User: The target is a bacterial YHS domain-containing protein. Its site mixes charged side chains, exposed loop backbone and aromatic rings, so a binder has to cover nonpolar surface while satisfying the polar groups it takes out of water. The binder is an antibody Fv.

Target: MSKTTLTDGSPVTPDHREINPATGQQKGYVVLSAEERAKGFVRPVRRTYVHSKCGVATTMGQAIAETYARQPDFYSGTFCVGCRPHFPVGEDGEFVWDDGSKVGT

Starting design: VH: EVQLVQSGAEVKKPGESLKISCKGSGYDFTDYDLGWVRQMPGKGLEWMGIIYPDEGYIRYSPSFQGQVTISADKSISTAYLQWSSLKASDTAMYYCARLNERSRNYYSLGYWGQGTLVTVSS VL: QSVLTQPPSVSGAPGQRVTISCTGSSSNGFEYWYQHWYQQLPGTAPKLLIYGNRKRPSGVPDRFSGSKSGTSASLAITGLQSEDEADYYCQSYVYNTDTLVFGGGTKLTVL

Computed backbone of the complex, before any changes:
Amino acid sequence: MSKTTLTDGSPVTPDHREINPATGQQKGYVVLSAEERAKGFVRPVRRTYVHSKCGVATTMGQAIAETYARQPDFYSGTFCVGCRPHFPVGEDGEFVWDDGSKVGT
Amino acid sequence: EVQLVQSGAEVKKPGESLKISCKGSGYDFTDYDLGWVRQMPGKGLEWMGIIYPDEGYIRYSPSFQGQVTISADKSISTAYLQWSSLKASDTAMYYCARLNERSRNYYSLGYWGQGTLVTVSS
Amino acid sequence: QSVLTQPPSVSGAPGQRVTISCTGSSSNGFEYWYQHWYQQLPGTAPKLLIYGNRKRPSGVPDRFSGSKSGTSASLAITGLQSEDEADYYCQSYVYNTDTLVFGGGTKLTVL
Repeated sequence: MSKTTLTDGSPVTPDHREINPATGQQKGYVVLSAEERAKGFVRPVRRTYVHSKCGVATTMGQAIAETYARQPDFYSGTFCVGCRPHFPVGEDGEFVWDDGSKVGT
Repeated sequence: EVQLVQSGAEVKKPGESLKISCKGSGYDFTDYDLGWVRQMPGKGLEWMGIIYPDEGYIRYSPSFQGQVTISADKSISTAYLQWSSLKASDTAMYYCARLNERSRNYYSLGYWGQGTLVTVSS
Repeated sequence: QSVLTQPPSVSGAPGQRVTISCTGSSSNGFEYWYQHWYQQLPGTAPKLLIYGNRKRPSGVPDRFSGSKSGTSASLAITGLQSEDEADYYCQSYVYNTDTLVFGGGTKLTVL
């Protein structure tokens, strides 16, 4: 019933988590499929979050933003473009939306 | 009352195949990652791998990649751990364990099966 | 082998405080990610004791506590009781491989 893909809609591959050393980002990111995201959102779709500890804002792609909006607790962490690794999300996580609420809640 | 009930103890010979099971109840089986943990006699806990049953997305510890197969049948809320050819060194207790929360924020294992003792001897 | 280092054993007398350390490397992101702790009483399955560095699941007494500073996490047990004699394991999440790792375990002896 529930389905996931990579951001381009292709099937999830085992190596998607491998880090590109030049950018610090994963080779691919898992999202809820377009079909799953079409079922509606429980949060606003938001593209930009701030790393509380360093103050740098990161802008995410639409599919990831919609995944957060459809299922806020889907991810364990997210990328900080300033610090360049991934850090935890959630109630005790390190990222906030513009309104100060925690990313992943 | 979340429960993980594992299949019974196994006594096997080297070279035999084996598939042990972990049946989840009291929750939506497809919403939670479920992992397998080995404990060799007198030794510590070793994470073997974890599956997201909705999609069958599996992650293995490097030590176990290619050594076992993890799978699930979501129609009967059951996960499996499988060997194609057992070795004496596979003698151990095997636990299944489910994430504490549906959220992947922590990746802690909050619910544990009773364990399945596998004995492999000639 | 394990990338999380625990002492092989610790001991204490009834009523005392003991701590168990768990140390990881920054290359696995240990300083940013949560540590969890498990108690394994003899002959039983492990039980989640502490998660998210310091959170206690329902039913775990408050004499068990967790903390984390940098690459080192610590489980503290106060008011030590004979029933606390068990093996204790820390566990972390490795984001880059989407995998879990246990420490080698610490045997707690109550003197």

How should I read the trials?

Advisor: Structures and binding effects alike come from computational prediction, not measurement. Numbering is sequential along each chain. Binder residues are marked heavy or light, and all others are the target's. Each trial is compared with the template, the best design so far.

User: What does light Y32S + Y93H do?

Advisor: It gives a poorer predicted binder. Light S32 hydrogen bonds to target K53 and E94 but gives up the tyrosine's packing on F87, while light H93 loses the hydrogen bonds to R17 and S76. Either loss could be responsible.

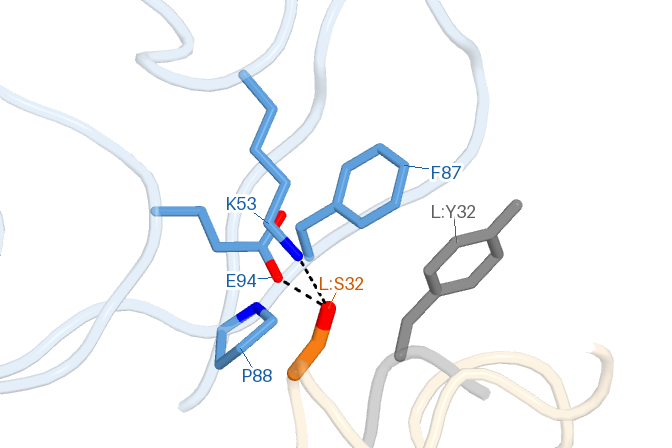
Light Y32S is shown with the old side chain gray, the new one orange, and target K53, F87, P88 and E94 blue. These views use one predicted model apiece and draw its polar contacts as dashes; a bond that most other predictions lack is treated as absent in the text.

User: And heavy Y52W + Y57R?

Advisor: The pair is predicted to impair binding severely. In the template, heavy Y57 rests against target H16 and heavy Y52 has no steady partner. The variant cannot be placed reliably, so its contacts offer no explanation.

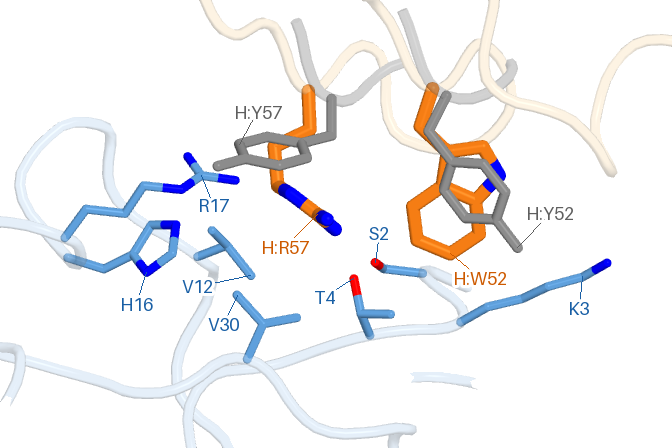
Heavy Y52W + Y57R appears with target residues including T4, V12, H16 and R17.

User: What about heavy Y57H alone?

Advisor: It is expected to be a much weaker binder, with no dependable binding geometry. The smaller, more polar ring probably cannot reproduce tyrosine's fit against target H16.

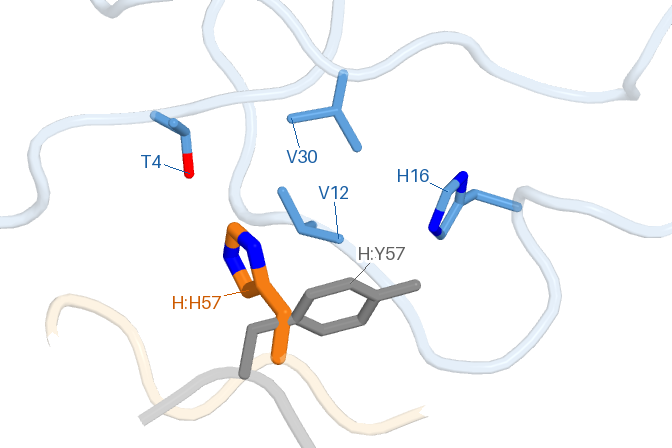
Heavy Y57H is drawn with target T4, V12, H16 and V30.

User: How does light Y95M fare?

Advisor: Predicted binding is about the same, and the template stays. Methionine still lies against target G77 and H86 but loses the hydrogen bonds to R17 and Q26, suggesting that nonpolar coverage supplies much of this position's value.

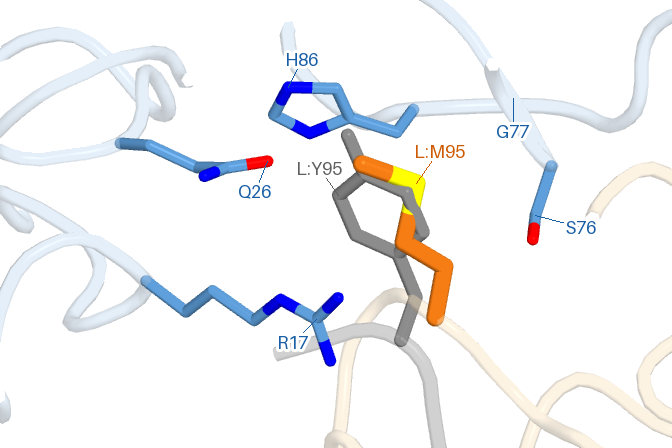
Light Y95M is shown with target R17, Q26, G77 and H86.

User: What about heavy D54E + N105S?

Advisor: This is computed to be highly unfavorable. The original residues hydrogen bond to target S2 and the Y75 backbone, respectively. Changing their reach may disrupt those bonds, but the variant's placement is too uncertain to tell.

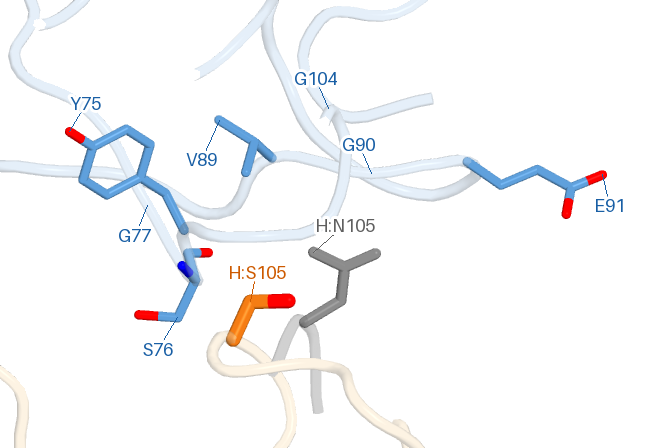
Heavy N105S is laid onto the earlier design's pose beside target Y75, S76, V89 and G104.

User: And heavy R104V + light N96L?

Advisor: The modelled interaction gets far weaker, and no convincing complex emerges. Valine has no side-chain donor to replace the hydrogen bond from heavy R104 to the target F74 backbone. Light N96 only grazes R17 and I19, though its mutation may also contribute.

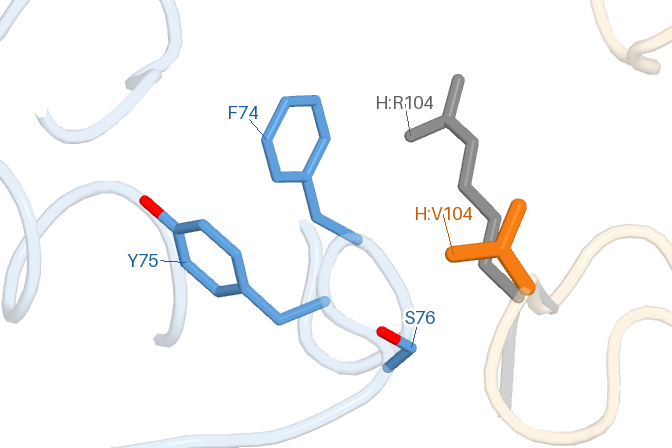
Heavy R104V is overlaid on the earlier pose with target F74, Y75 and S76.

User: What comes of heavy N105Q + light R54Y?

Advisor: It is a better predicted binder and becomes the template. The longer heavy Q105 keeps the bond to the target Y75 backbone, reaches the G104 backbone and touches V89. Light Y54 brushes D92, where arginine has no steady contact. Glutamine's reach is a plausible cause, but the trial does not isolate it.

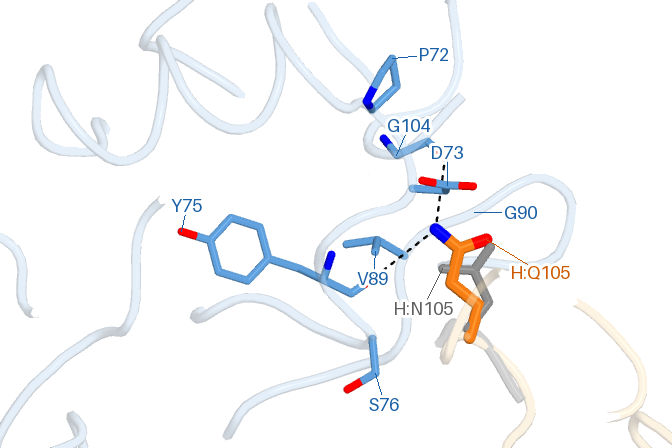
Heavy N105Q appears with target Y75, S76, V89 and G104.

User: How about heavy Y106T + light Y54F?

Advisor: That is a far poorer predicted binder, without a trustworthy pose. Threonine is probably too short to keep heavy Y106's hydrogen bond to target D92, and light F54 lacks a hydroxyl to offer the same carboxylate.

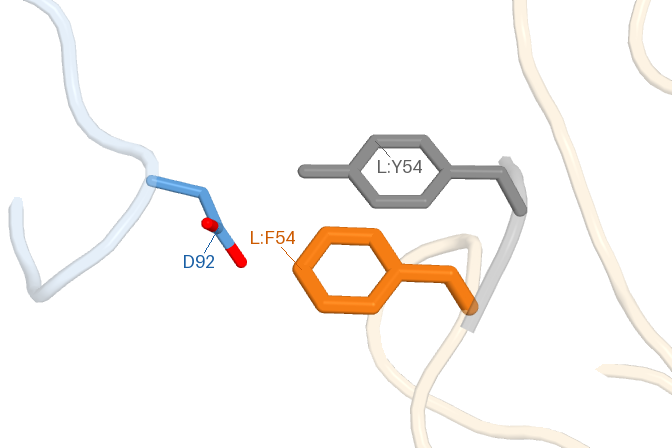
Light Y54F is drawn with target D92.

User: And heavy P53F + R102F?

Advisor: These are predicted to improve binding, and both carry forward. Heavy F102 lies against target Q71, whereas arginine only skims Q71 and D73. Heavy 53 has no steady contact before or after, but replacing proline may reshape its loop: neighboring heavy D54 trades a salt bridge with K3 for hydrogen bonding to S2. Either mutation could account for the gain.

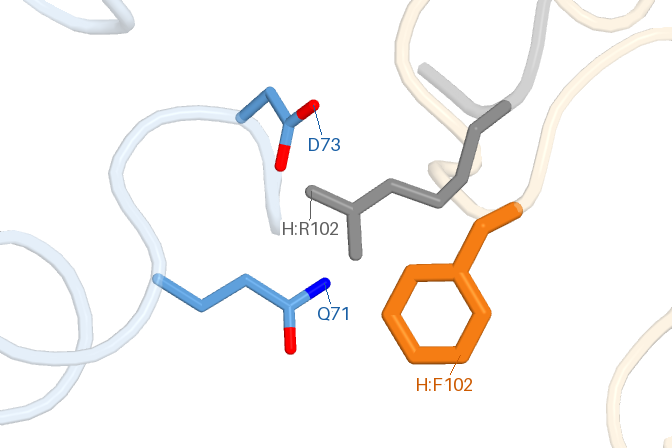
Heavy R102F is shown with target Q71 and D73.

User: What does heavy Y57F + Q105S do?

Advisor: It is computed to be very unfavorable, leaving no reliable pose. In this template, heavy Y57 covers target V12, P14 and H16 and hydrogen bonds to H16, while heavy Q105 reaches the G104 backbone. The missing hydroxyl, the shorter reach or both may be to blame.

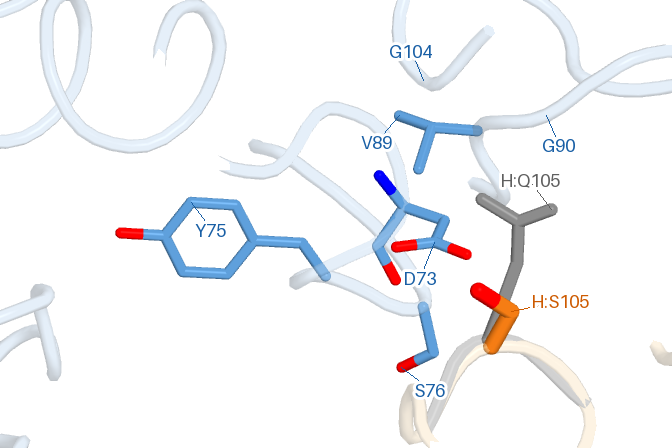
Heavy Q105S is laid onto the earlier pose near target D73, Y75 and G104.

User: What about light Y32W + Y93E?

Advisor: Expect a much weaker binder. Light Y32 contacts target F87, P88 and E94, and light Y93 hydrogen bonds to R17, but neither replacement holds a steady contact. Glutamate could in principle pair with R17, so complementary charge alone appears insufficient.

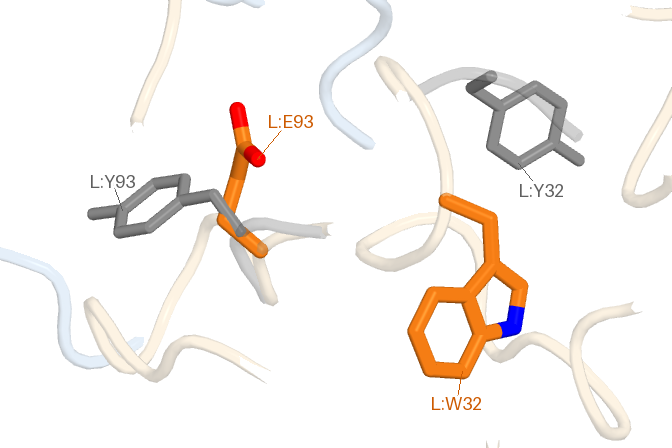
Light Y32W + Y93E is shown with the old binder laid onto the new pose and no target residue close enough to draw.

User: And light Y95H + D98E?

Advisor: The modelled interaction gets weaker. Light E98 keeps the salt bridge to target R17 and adds a hydrogen bond to H16. Light H95 still bonds to R17 and Q26, but its packing shrinks to H86 alone. Like the methionine trial, this suggests packing matters at light 95, though the two mutations cannot be separated.

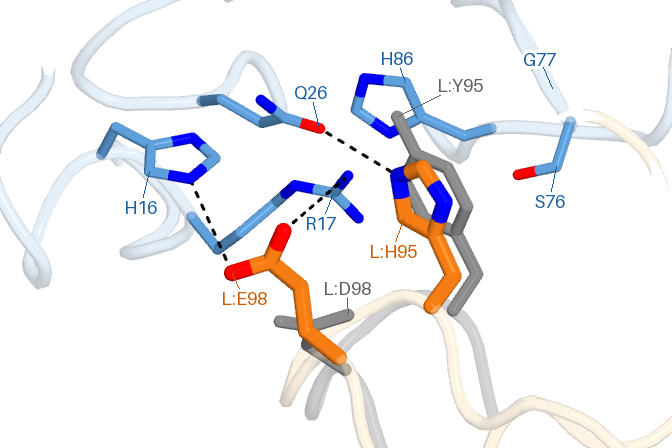
Light Y95H + D98E appears with target H16, R17, Q26, G77 and H86.

User: How does heavy D54E + Y57R fare?

Advisor: It is predicted to impair binding greatly. Heavy E54 forms a salt bridge with target K3 but loses aspartate's hydrogen bonds along S2 to T4. Heavy R57 abandons V12, P14 and H16 and puts positive charge near R17, where repulsion is likely.

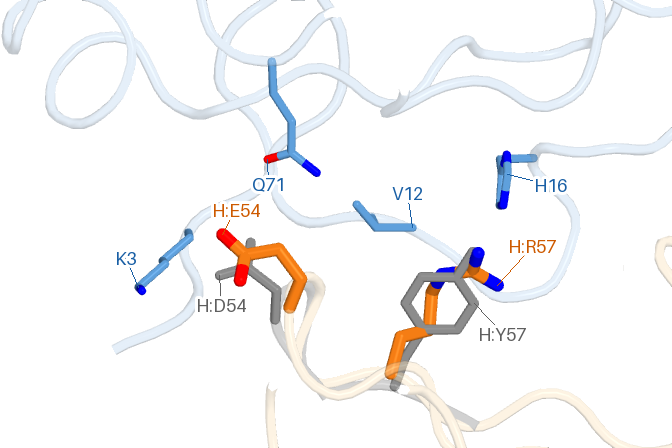
Heavy D54E + Y57R is shown with the old binder laid onto the new pose, near target K3, V12, H16 and Q71.

User: What about heavy D54W?

Advisor: It is expected to be a stronger binder and becomes the template. Heavy W54 hydrogen bonds to target S2 and T4 through its backbone and nestles against K3, L32, Q71 and F74. The large indole probably covers surface that aspartate cannot reach, outweighing the lost side-chain hydrogen bonds.

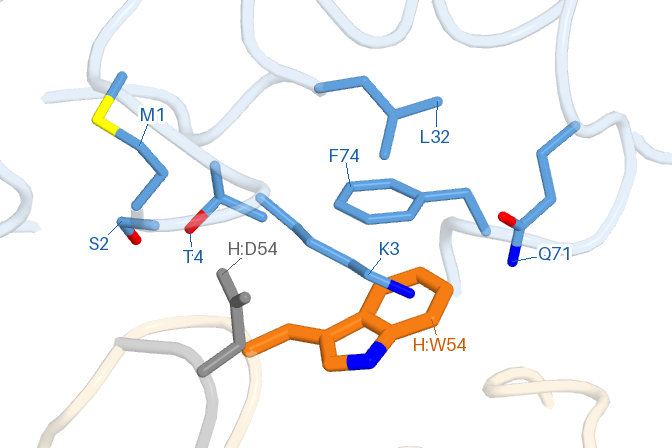
Heavy D54W is drawn with target S2, K3, T4, L32, Q71 and F74.

User: And heavy R104M + light Y32L?

Advisor: The result is a far poorer predicted binder. Light L32 still touches target F87, but heavy M104 loses arginine's packing on F74 and its backbone pairing with D73. Heavy F102 and S103 lose contacts too, hinting that this loop is displaced.

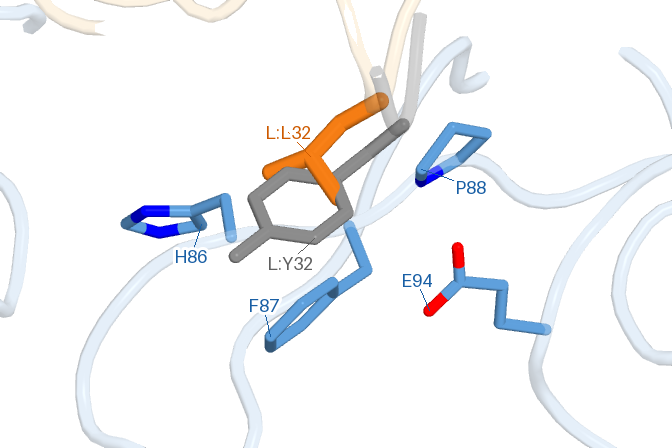
Light Y32L appears with target H86, F87, P88 and E94.

User: What does heavy F102H + S103Y do?

Advisor: It is computed to be roughly neutral, so the template stays. Heavy H102 loses the contact with target Q71, and heavy Y103 leans on F74 where serine meets D73. Heavy R104 lets go of both D73 and F74. Gains and losses may cancel.

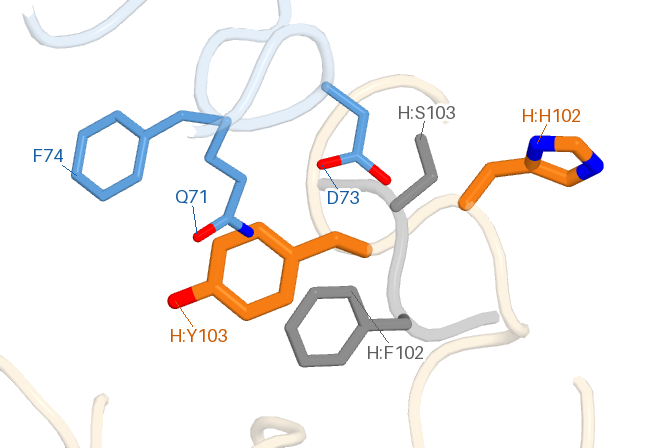
Heavy F102H + S103Y is shown with target Q71, D73 and F74.

User: How about heavy Y57W?

Advisor: The modelled interaction gets much weaker. Tryptophan still covers target V12, P14 and H16, but the hydrogen bond to H16 disappears, as do heavy R104's contacts. An aromatic ring alone seems inadequate here, with tyrosine's shape and hydroxyl both likely to matter.

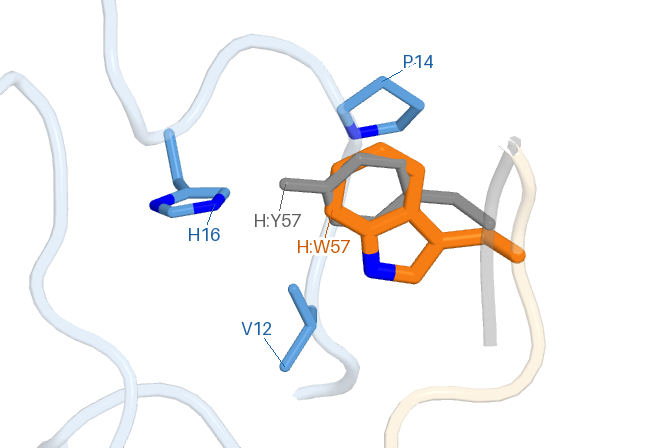
Heavy Y57W is drawn with target V12, P14 and H16.

User: And heavy R59N + F102Y?

Advisor: This is computed to be unfavorable. The shorter heavy N59 loses arginine's hydrogen bond to the target P14 backbone, and heavy Y102 no longer rests on Q71. Heavy Y57 also loses its bond to H16. Each mutation's share is unclear.

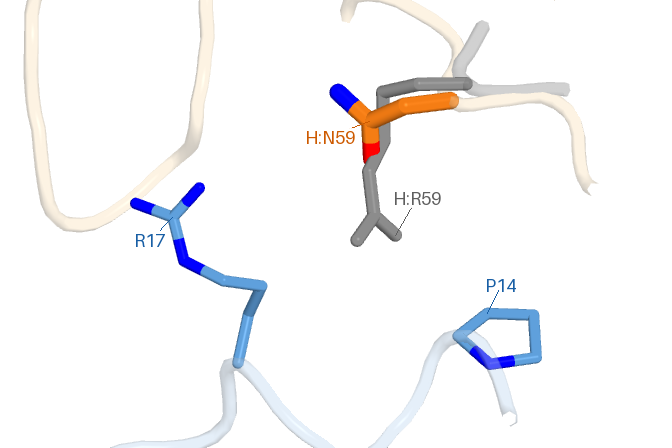
Heavy R59N appears with target P14 and R17.

User: Which design comes out best, and what does this target want?

Advisor: The best carries heavy P53F + D54W + R102F + N105Q and light R54Y, and is a far better predicted binder than the start.

Final design: VH: EVQLVQSGAEVKKPGESLKISCKGSGYDFTDYDLGWVRQMPGKGLEWMGIIYFWEGYIRYSPSFQGQVTISADKSISTAYLQWSSLKASDTAMYYCARLNEFSRQYYSLGYWGQGTLVTVSS VL: QSVLTQPPSVSGAPGQRVTISCTGSSSNGFEYWYQHWYQQLPGTAPKLLIYGNYKRPSGVPDRFSGSKSGTSASLAITGLQSEDEADYYCQSYVYNTDTLVFGGGTKLTVL

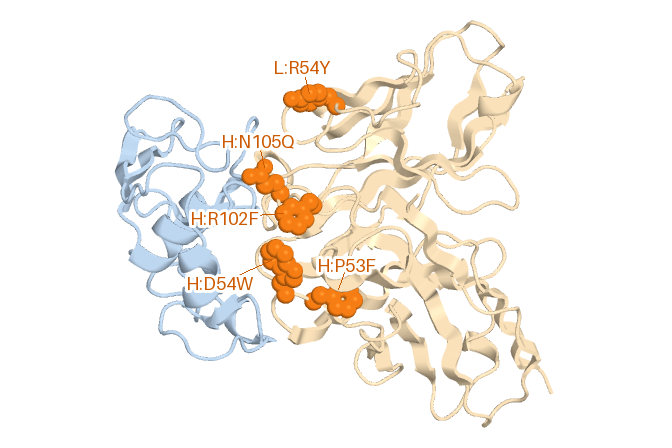
The final complex shows the target in pale blue, the binder in pale orange and the mutated side chains as orange spheres.

The predictions favor aromatic packing supported by well-placed hydrogen bonds. On the heavy chain, the clearest preferences are tryptophan at 54, against target K3, L32, Q71 and F74, and tyrosine at 57, against V12, P14 and H16. Paired mutations give less direct support for heavy F102 on Q71, heavy R104 along D73 and F74, and the long amide of heavy Q105 reaching target backbone.

They also favor keeping donors around target D92, supplied by heavy Y106, light Y54 and light K55, along with light Y93's bond to R17. Light Y32 and the unmutated light W33 cover the F87 region, while light 95 accepts tyrosine or methionine against G77 and H86.

The predictions argue against replacing heavy Y57, putting positive charge beside target R17, shortening the side chains at heavy 104 to 106, and giving up light-chain packing for extra polar contacts.